Interviewer: How does a small protein hold on to a surface that mixes exposed hydrophobic side chains with charges of both signs? That is the problem posed by this DUF882 domain-containing protein from unclassified Elusimicrobiota.

The target sequence, possibly a single domain, is: MDETEAASYIADRETPLENSEKGLQQAPDGENLGGDGTVTLYHQWHRETLQVRYRDARGNYLPQALAQIRRLFRCRLTGRETEVPAKLIEIIDALQDRLGNRTVTVICGYRSPELNGALADASGGVAKQSLHMRGWAADIKIDGVRTSALRDAARALRAGGVGYYPSDGFVHVDVGPVRTW

The starting minibinder, 64 residues long, is: MSLLEEIEKLAKEIEKKNPDLKVSYYPGLNVIIIVDKDGKIIDVFGAKDKEKLIEFLREFLRKR

This is the structural model for those sequences.
């Protein structure tokens, strides 16, 4: 393995969306992906559990529930919140429902510019235009579910980007273009 | 036993010896951020492999 190949492997720890100028200017609308409209989430860093109905039987998104989810997803460094697209919640709900209704652990949601900057200064693998900075991505795991099974379920939704991180035991999901890594 | 478990163990040991500090590990990116009780960054360390993170945490624990 030459030095160029090794450097490329290390630098690709996070695959950014580089073409956001004209492509994904706004979050996609919410889309029912087969979940039951309820999520049970645990944020690993904040050590907070949230169980909430976010979509009613008529398909309406419930503002109070969305606000609770925005707070759960807040930046690990600054505590700042950002909008979380309903479609991201739909992805998580669908995965939860397909994988035994187990609690979904959120490792990382929104990354503020302050947090993303500190990470980028310390690592060459951080995307400067990560969808985490828009609140459009989450790093998740499900206790008792293999990381590869979570990955396969997420890819089957065809609802956005799916990143596979087996050595760290998590999957990245987002509402960007359908893509995998 | 795993490297991830060792990182998590060392982070907890640092916090136990230094109750005013919090040690945050960012998996996937292999970055550690250490903050004080006010949220001020005390140290930031990233490396391409987890063994280097463990070495950093052990040195931090020894010094503090």
């Amino acid at each position: 393995m030459d030095e160029t190949e090794a450097a490329s492997y290390i630098a690709d720890r996070e695959t950014p969306l580089e073409n956001s100028e004209k492509g994904l200017q706004q979050a996609p609308d919410g889309e029912n992906l087969g979940g039951d409209g309820t999520v049970t989430l645990y944020h690993q860093w904040h050590r907070e559990t949230l169980q909430v109905r976010y979509r009613d039987a008529r398909g309406n998104y419930l503002p109070q529930a969305l606000a609770q989810i925005r707070r759960l997803f807040r930046c690990r460094l600054t505590g700042r919140e950002t909008e979380v697209p309903a479609k991201l919640i739909e992805i998580i709900d669908a995965l939860q429902d397909r994988l035994g209704n187990r609690t979904v652990t959120v490792i990382c949601g929104y990354r503020s510019p302050e947090l993303n900057g500190a990470l980028a200064d310390a690592s060459g693998g951080v995307a400067k235009q990560s969808l985490h900075m828009r609140g459009w991505a989450a790093d998740i795991k499900i206790d008792g579910v293999r990381t590869s099974a979570l990955r396969d379920a997420a890819r089957a939704l065809r609802a956005g980007g799916v990143g596979y991180y087996p050595s760290d035991g998590f999957v990245h999901v987002d509402v960007g273009p359908v893509r995998t890594w | 036993m795993s490297l991830l478990e060792e990182i998590e163990k060392l982070a907890k040991e640092i916090e136990k010896k230094n109750p005013d500090l919090k040690v945050s590990y960012y998996p996937g990116l292999n970055v550690i951020i250490i903050v004080d009780k006010d949220g001020k960054i005390i140290d930031v360390f990233g490396a391409k492999d987890k063994e280097k993170l463990i070495e950093f945490l052990r040195e931090f624990l020894r010094k503090r």

Designer: It has to cover the greasy patches without stranding a charge. At the start, binder Y26, L29 and V31 gather around target L119, binder P27 rests against target I107, D168 and F170, and binder K50 forms a salt bridge with target D168. All structures and binding outcomes here are computed, with no experimental measurements behind them.

Interviewer: What does Y25H, in the binder's first strand, do to binding?

Designer: Nothing notable; predicted binding holds steady. The tyrosine grazes target D168, while the histidine grazes target R76. One marginal contact replaces another, and the starting design remains the current lead.

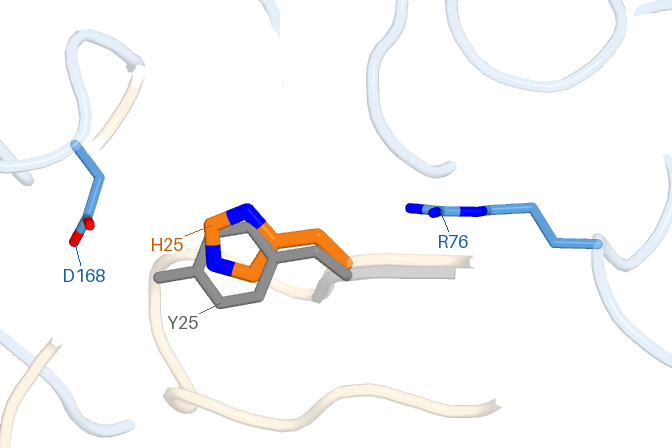
Y25H near target R76 and D168, with the old side chain gray, the new one orange and target residues blue. These views use one predicted model apiece and draw its polar contacts as dashes; only those that persist from model to model count as bonds in the text.

Interviewer: Does L4V, in the first helix, compromise recognition of the target?

Designer: No, predicted recognition improves. Leucine only brushes target D168, whereas valine settles against it, although binder G28 loses its backbone hydrogen bond to target R13. The shorter side chain may allow a closer fit. This variant becomes the current lead.

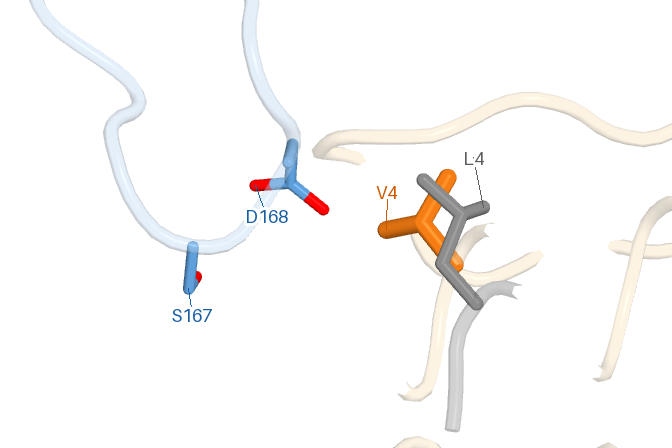
L4V beside target S167 and D168.

Interviewer: Is K63R likely to hurt the interaction?

Designer: No, the predicted interaction stays about the same. The substitution keeps a positive charge near the end of the second helix, where neither residue makes lasting contact with the target. The lead keeps lysine.

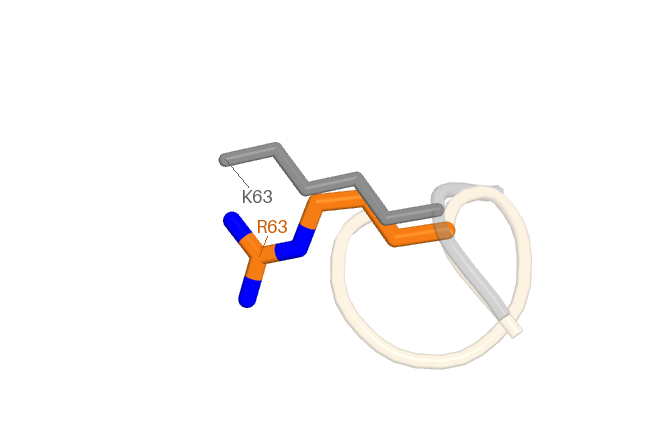
K63R, with no target residue close enough to draw.

Interviewer: How would you describe the impact of G28M?

Designer: Strongly negative, most likely. In the lead, this loop glycine hydrogen-bonds through its backbone to target D168. With methionine, no reliable bound arrangement emerges. A long hydrophobic side chain may be hard to accommodate here, but that is an inference. Glycine stays.

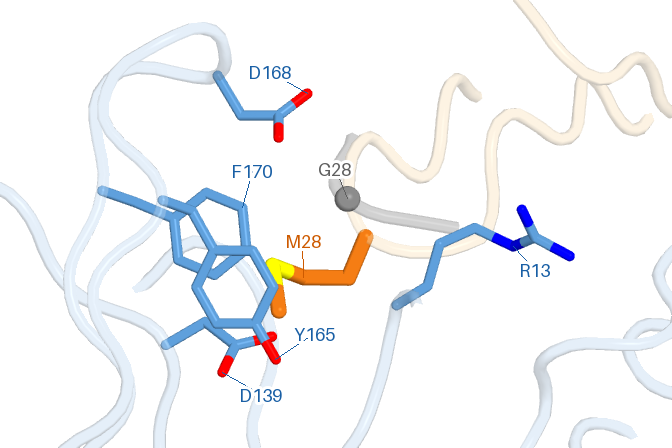
G28M overlaid on the lead's pose, near target R13, Y165, D168 and F170.

Interviewer: What happens to binding with Y26D/L29F?

Designer: It is predicted to weaken sharply, so neither is kept. Binder Y26 lies against target R76, L115 and L119; aspartate gains salt bridges with R76 and R111 but gives up L115. At binder position 29, phenylalanine keeps target L119 and trades E14 and V126 for R111 and A120. Backbone hydrogen bonds shift too, with binder P27 gaining target R13, Y25 losing R76 and G28 losing D168. The new charge pairs apparently cannot repay the disruption, though neither substitution can be blamed alone.

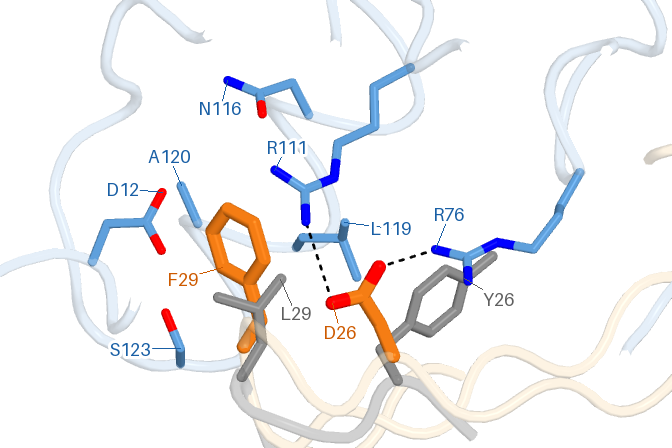
Y26D/L29F among target R76, R111, L119 and A120.

Interviewer: Does Y25K compromise recognition?

Designer: Yes, severely in the prediction. The lead's Y25 makes a backbone hydrogen bond to target R76, and the lysine variant has no dependable docking. Since histidine is tolerated, the trouble may be losing a ring or placing a full positive charge near that arginine. The lead is unchanged.

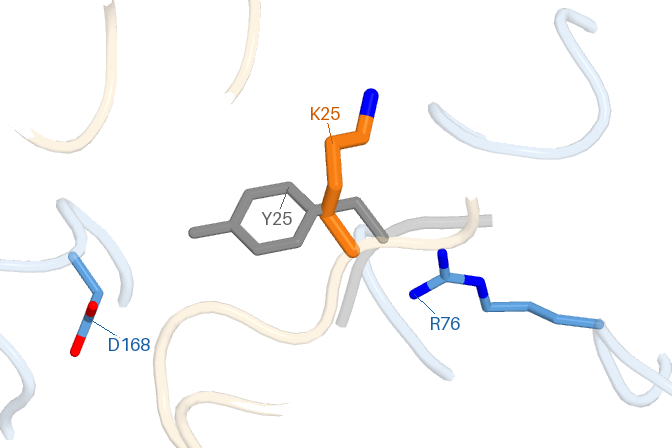
Y25K near target R76 and D168.

Interviewer: Would V44Y, in the third strand, hurt the interaction?

Designer: Yes, it likely hurts a great deal. Valine skims target A118 and A122, while tyrosine presses against D121 and A122. Binder I33 gains target A118, but binder G28 loses its bond to target D168 and binder L29 leaves target V126. The bulky ring may shift the binder at the loop's expense, and valine is retained.

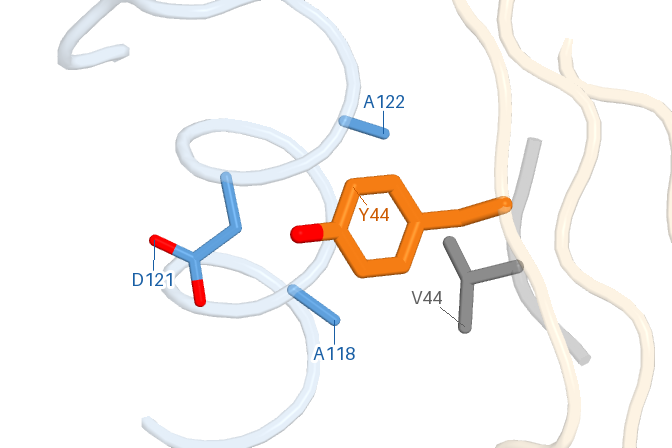
V44Y facing target A118, D121 and A122.

Interviewer: How would you rate the impact of Y26F?

Designer: Negligible, most likely. Phenylalanine touches target R76, L115 and L119 just as tyrosine does, so the hydroxyl seems dispensable. Binder G28's hydrogen bond to target D168 disappears without evident cost. The lead keeps tyrosine.

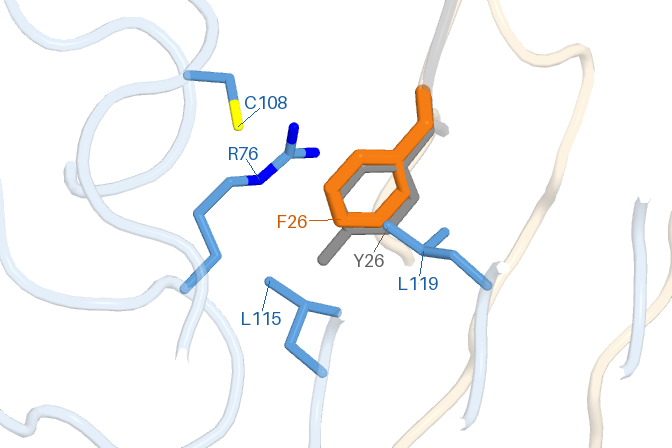
Y26F against target R76, C108, L115 and L119.

Interviewer: What does Y26W do to binding?

Designer: It greatly weakens predicted binding and is not carried forward. Tryptophan keeps the tyrosine's partners and adds target C108, but binder V4 comes away from target D168, and binder P27 from target I107. The site seems to suit a single six-membered ring, with the larger indole displacing contacts elsewhere.

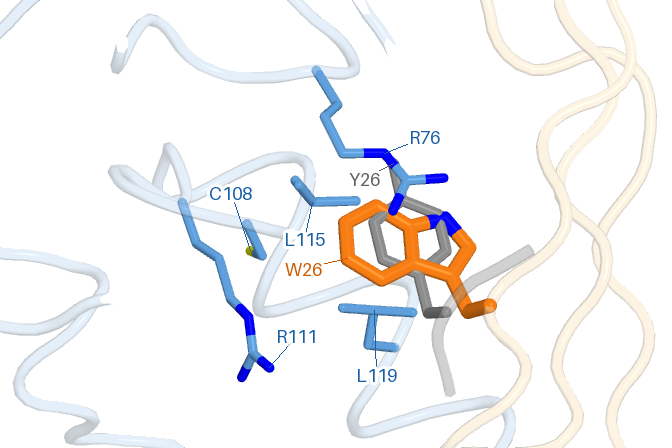
Y26W among target R76, C108, R111, L115 and L119.

Interviewer: Does L29I compromise recognition?

Designer: No, predicted recognition is essentially unaffected. Isoleucine loses the leucine's contact with target E14 but still covers L119 and V126, which suggests that those hydrophobic partners matter more to this loop position. Leucine stays.

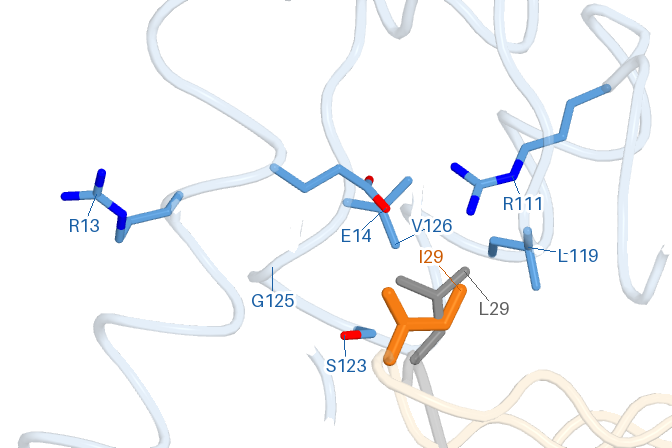
L29I near target E14, L119 and V126.

Interviewer: Is K50G likely to hurt the interaction?

Designer: Yes, it is expected to hurt badly. Glycine removes the salt bridge from the second helix to target D168, and the model finds no convincing placement for the binder. Glycine also tends to destabilize helices, so both charge and structure may contribute. The lead keeps K50.

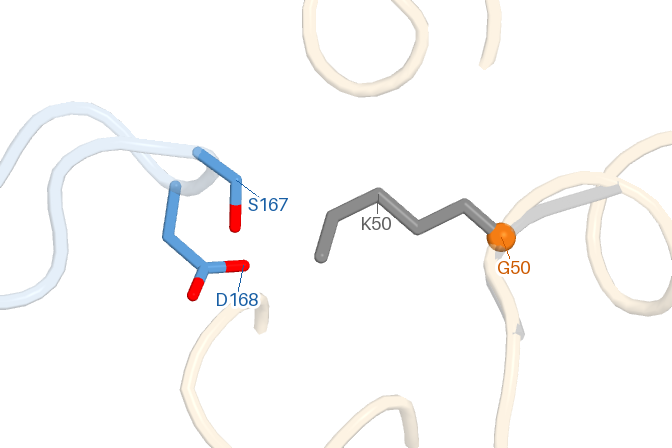
K50G overlaid on the lead's pose, beside target S167 and D168.

Interviewer: How would you describe the impact of V23N, in the first strand?

Designer: Positive, most likely. Valine has only a glancing contact with target W45, while asparagine makes a backbone hydrogen bond to target R76. Binder S24 and Y25 lose their bonds to that arginine, and binder K22 leaves target W45. In exchange, binder E8 and A11 close onto W45, and E8 forms a salt bridge with target K141. Recruiting the first helix plausibly explains the gain, and this is now the current lead.

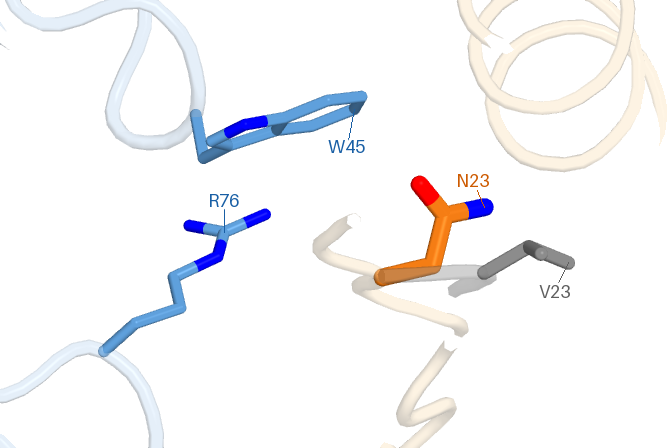
V23N near target W45 and R76.

Interviewer: What does P27N do to binding?

Designer: Predicted binding falls steeply. The loop proline nestles against target I107, D168 and F170, and the asparagine variant has no trustworthy bound structure. Proline offers both a nonpolar ring and a constrained backbone, and losing either could matter. It stays.

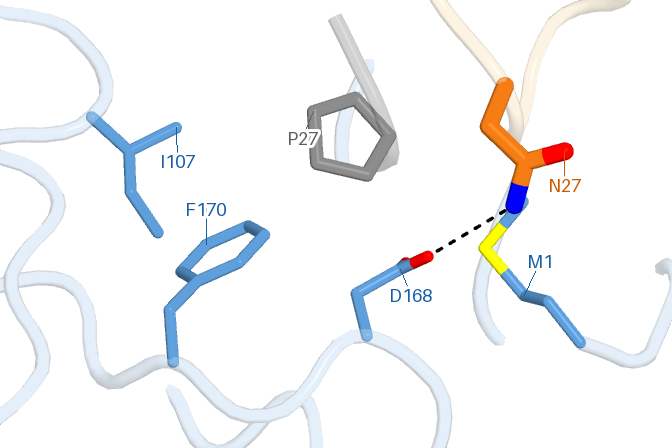
P27N near target I107, D168 and F170.

Interviewer: Does V31K, in the second strand, compromise recognition?

Designer: Yes, predicted recognition suffers. Valine sits against target L119, A122 and S123. Lysine loses A122 but hydrogen-bonds to S123 and the nearby backbone. Meanwhile binder I33 and V44 gain target L115 and A118, respectively, but binder L29 and I33 both lose target L119. The added polar bonds seem a poor trade for covering that leucine, so valine remains.

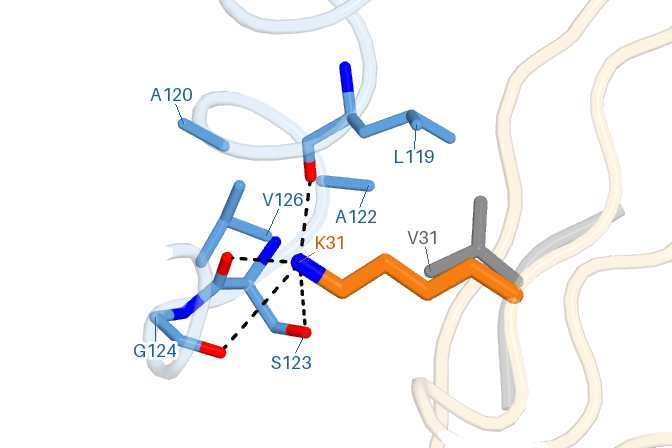
V31K beside target L119, A122, S123 and G124.

Interviewer: Would V35T, further along that strand, hurt the interaction?

Designer: No, it is predicted to help. Valine and threonine are similar in shape, and each only brushes target L77; binder I33 also loses contact with target L119. The contacts do not explain the gain. This variant becomes the current lead.

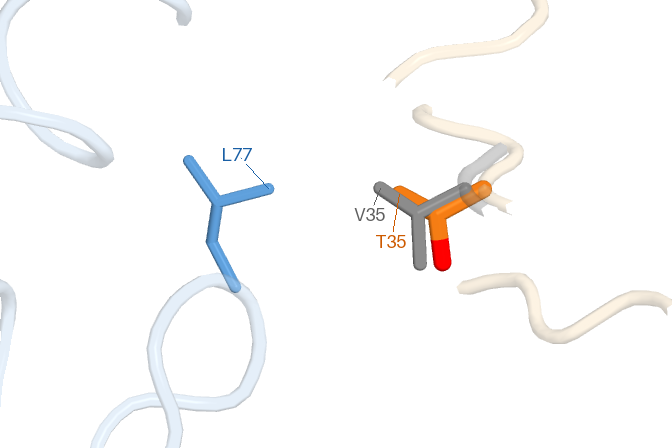
V35T next to target L77.

Interviewer: How would you sum up the impact of K12E/N23D?

Designer: Positive, most likely. In the first helix, binder K12 sits close to the like-charged target R47; glutamate removes that repulsion while making only faint contact. Binder D23 keeps the asparagine's backbone bond to target R76 and adds a salt bridge with R47. Both suit a positive patch, though their contributions cannot be separated. The pair joins the current lead.

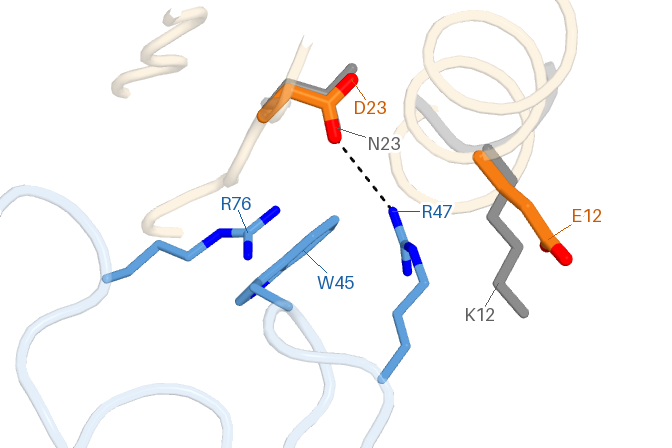
K12E/N23D near target W45, R47 and R76.

Interviewer: What does D23M/Y25D do to binding?

Designer: It weakens predicted binding drastically. Methionine gives up the aspartate's bonds to target R47 and R76 and merely grazes W45. Aspartate at binder position 25 still touches target W45, but its backbone bond moves from W45 to R76. Binder Y26 gains target R76 and binder K22 moves clear of that like charge, yet binder E15 loses its R76 salt bridge and binder E8 leaves target W45. The lost charge pairs may be responsible, but neither substitution is isolated, and neither is kept.

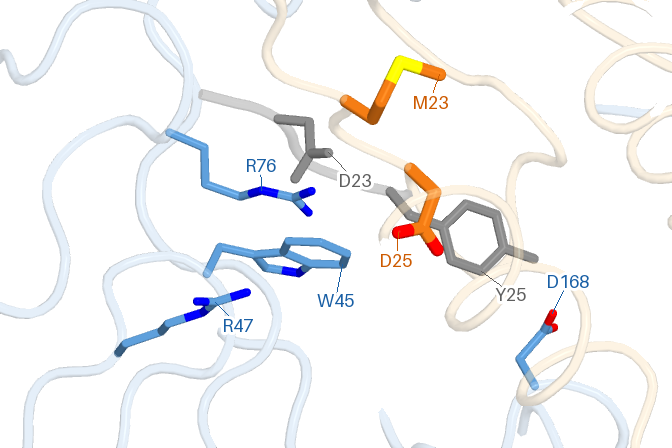
D23M/Y25D among target W45, R47, R76 and D168.

Interviewer: Does G28N compromise recognition?

Designer: No, predicted recognition holds about level. Glycine lightly touches target D168 and F170 in this lead, while asparagine rests against Y165 and F170, and binder P27 loses target I107. Unlike methionine in the earlier lead, asparagine is tolerated, perhaps because it is shorter and readily adopts glycine-like backbone angles. The lead keeps glycine.

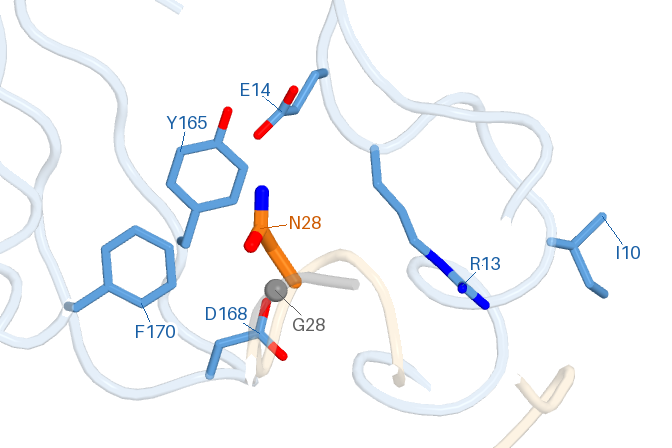
G28N near target Y165, D168 and F170.

Interviewer: Which design comes out best overall?

Designer: The one carrying L4V/K12E/V23D/V35T. Its predicted binding is far better than the start's, and its interface is modelled with confidence.

Its sequence is: MSLVEEIEKLAEEIEKKNPDLKDSYYPGLNVIIITDKDGKIIDVFGAKDKEKLIEFLREFLRKR

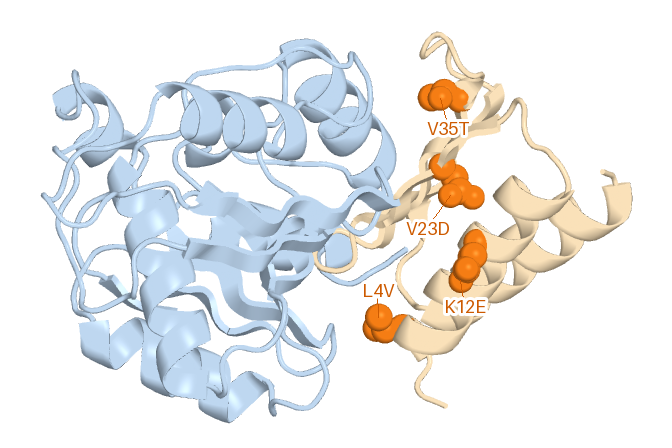
The final complex, with the target pale blue, the binder pale orange and side chains that differ from the start as orange spheres.

Interviewer: What does this target want from a binder?

Designer: The predictions favor a compact hydrophobic center. That means tyrosine or phenylalanine at binder position 26 against target L115 and L119, proline at 27 against I107 and F170, leucine or isoleucine at 29 over L119 and V126, and valine at 31 beside L119 and A122. Binder E8, A11, S24 and Y25 surround target W45.

Around that center they favor complementary charges. Binder E15 and D23 meet target R47 and R76, with glutamate rather than lysine nearby at binder position 12. Binder E8 pairs with target K141, and binder K50 with target D168, which binder V4 also touches. Threonine is preferred at binder position 35, for unclear reasons.

They disfavor tryptophan at binder position 26, methionine at 28, tyrosine at 44, lysine at 25 or 31, and giving up P27 or K50. A new local contact tends not to pay when it loosens the fit elsewhere.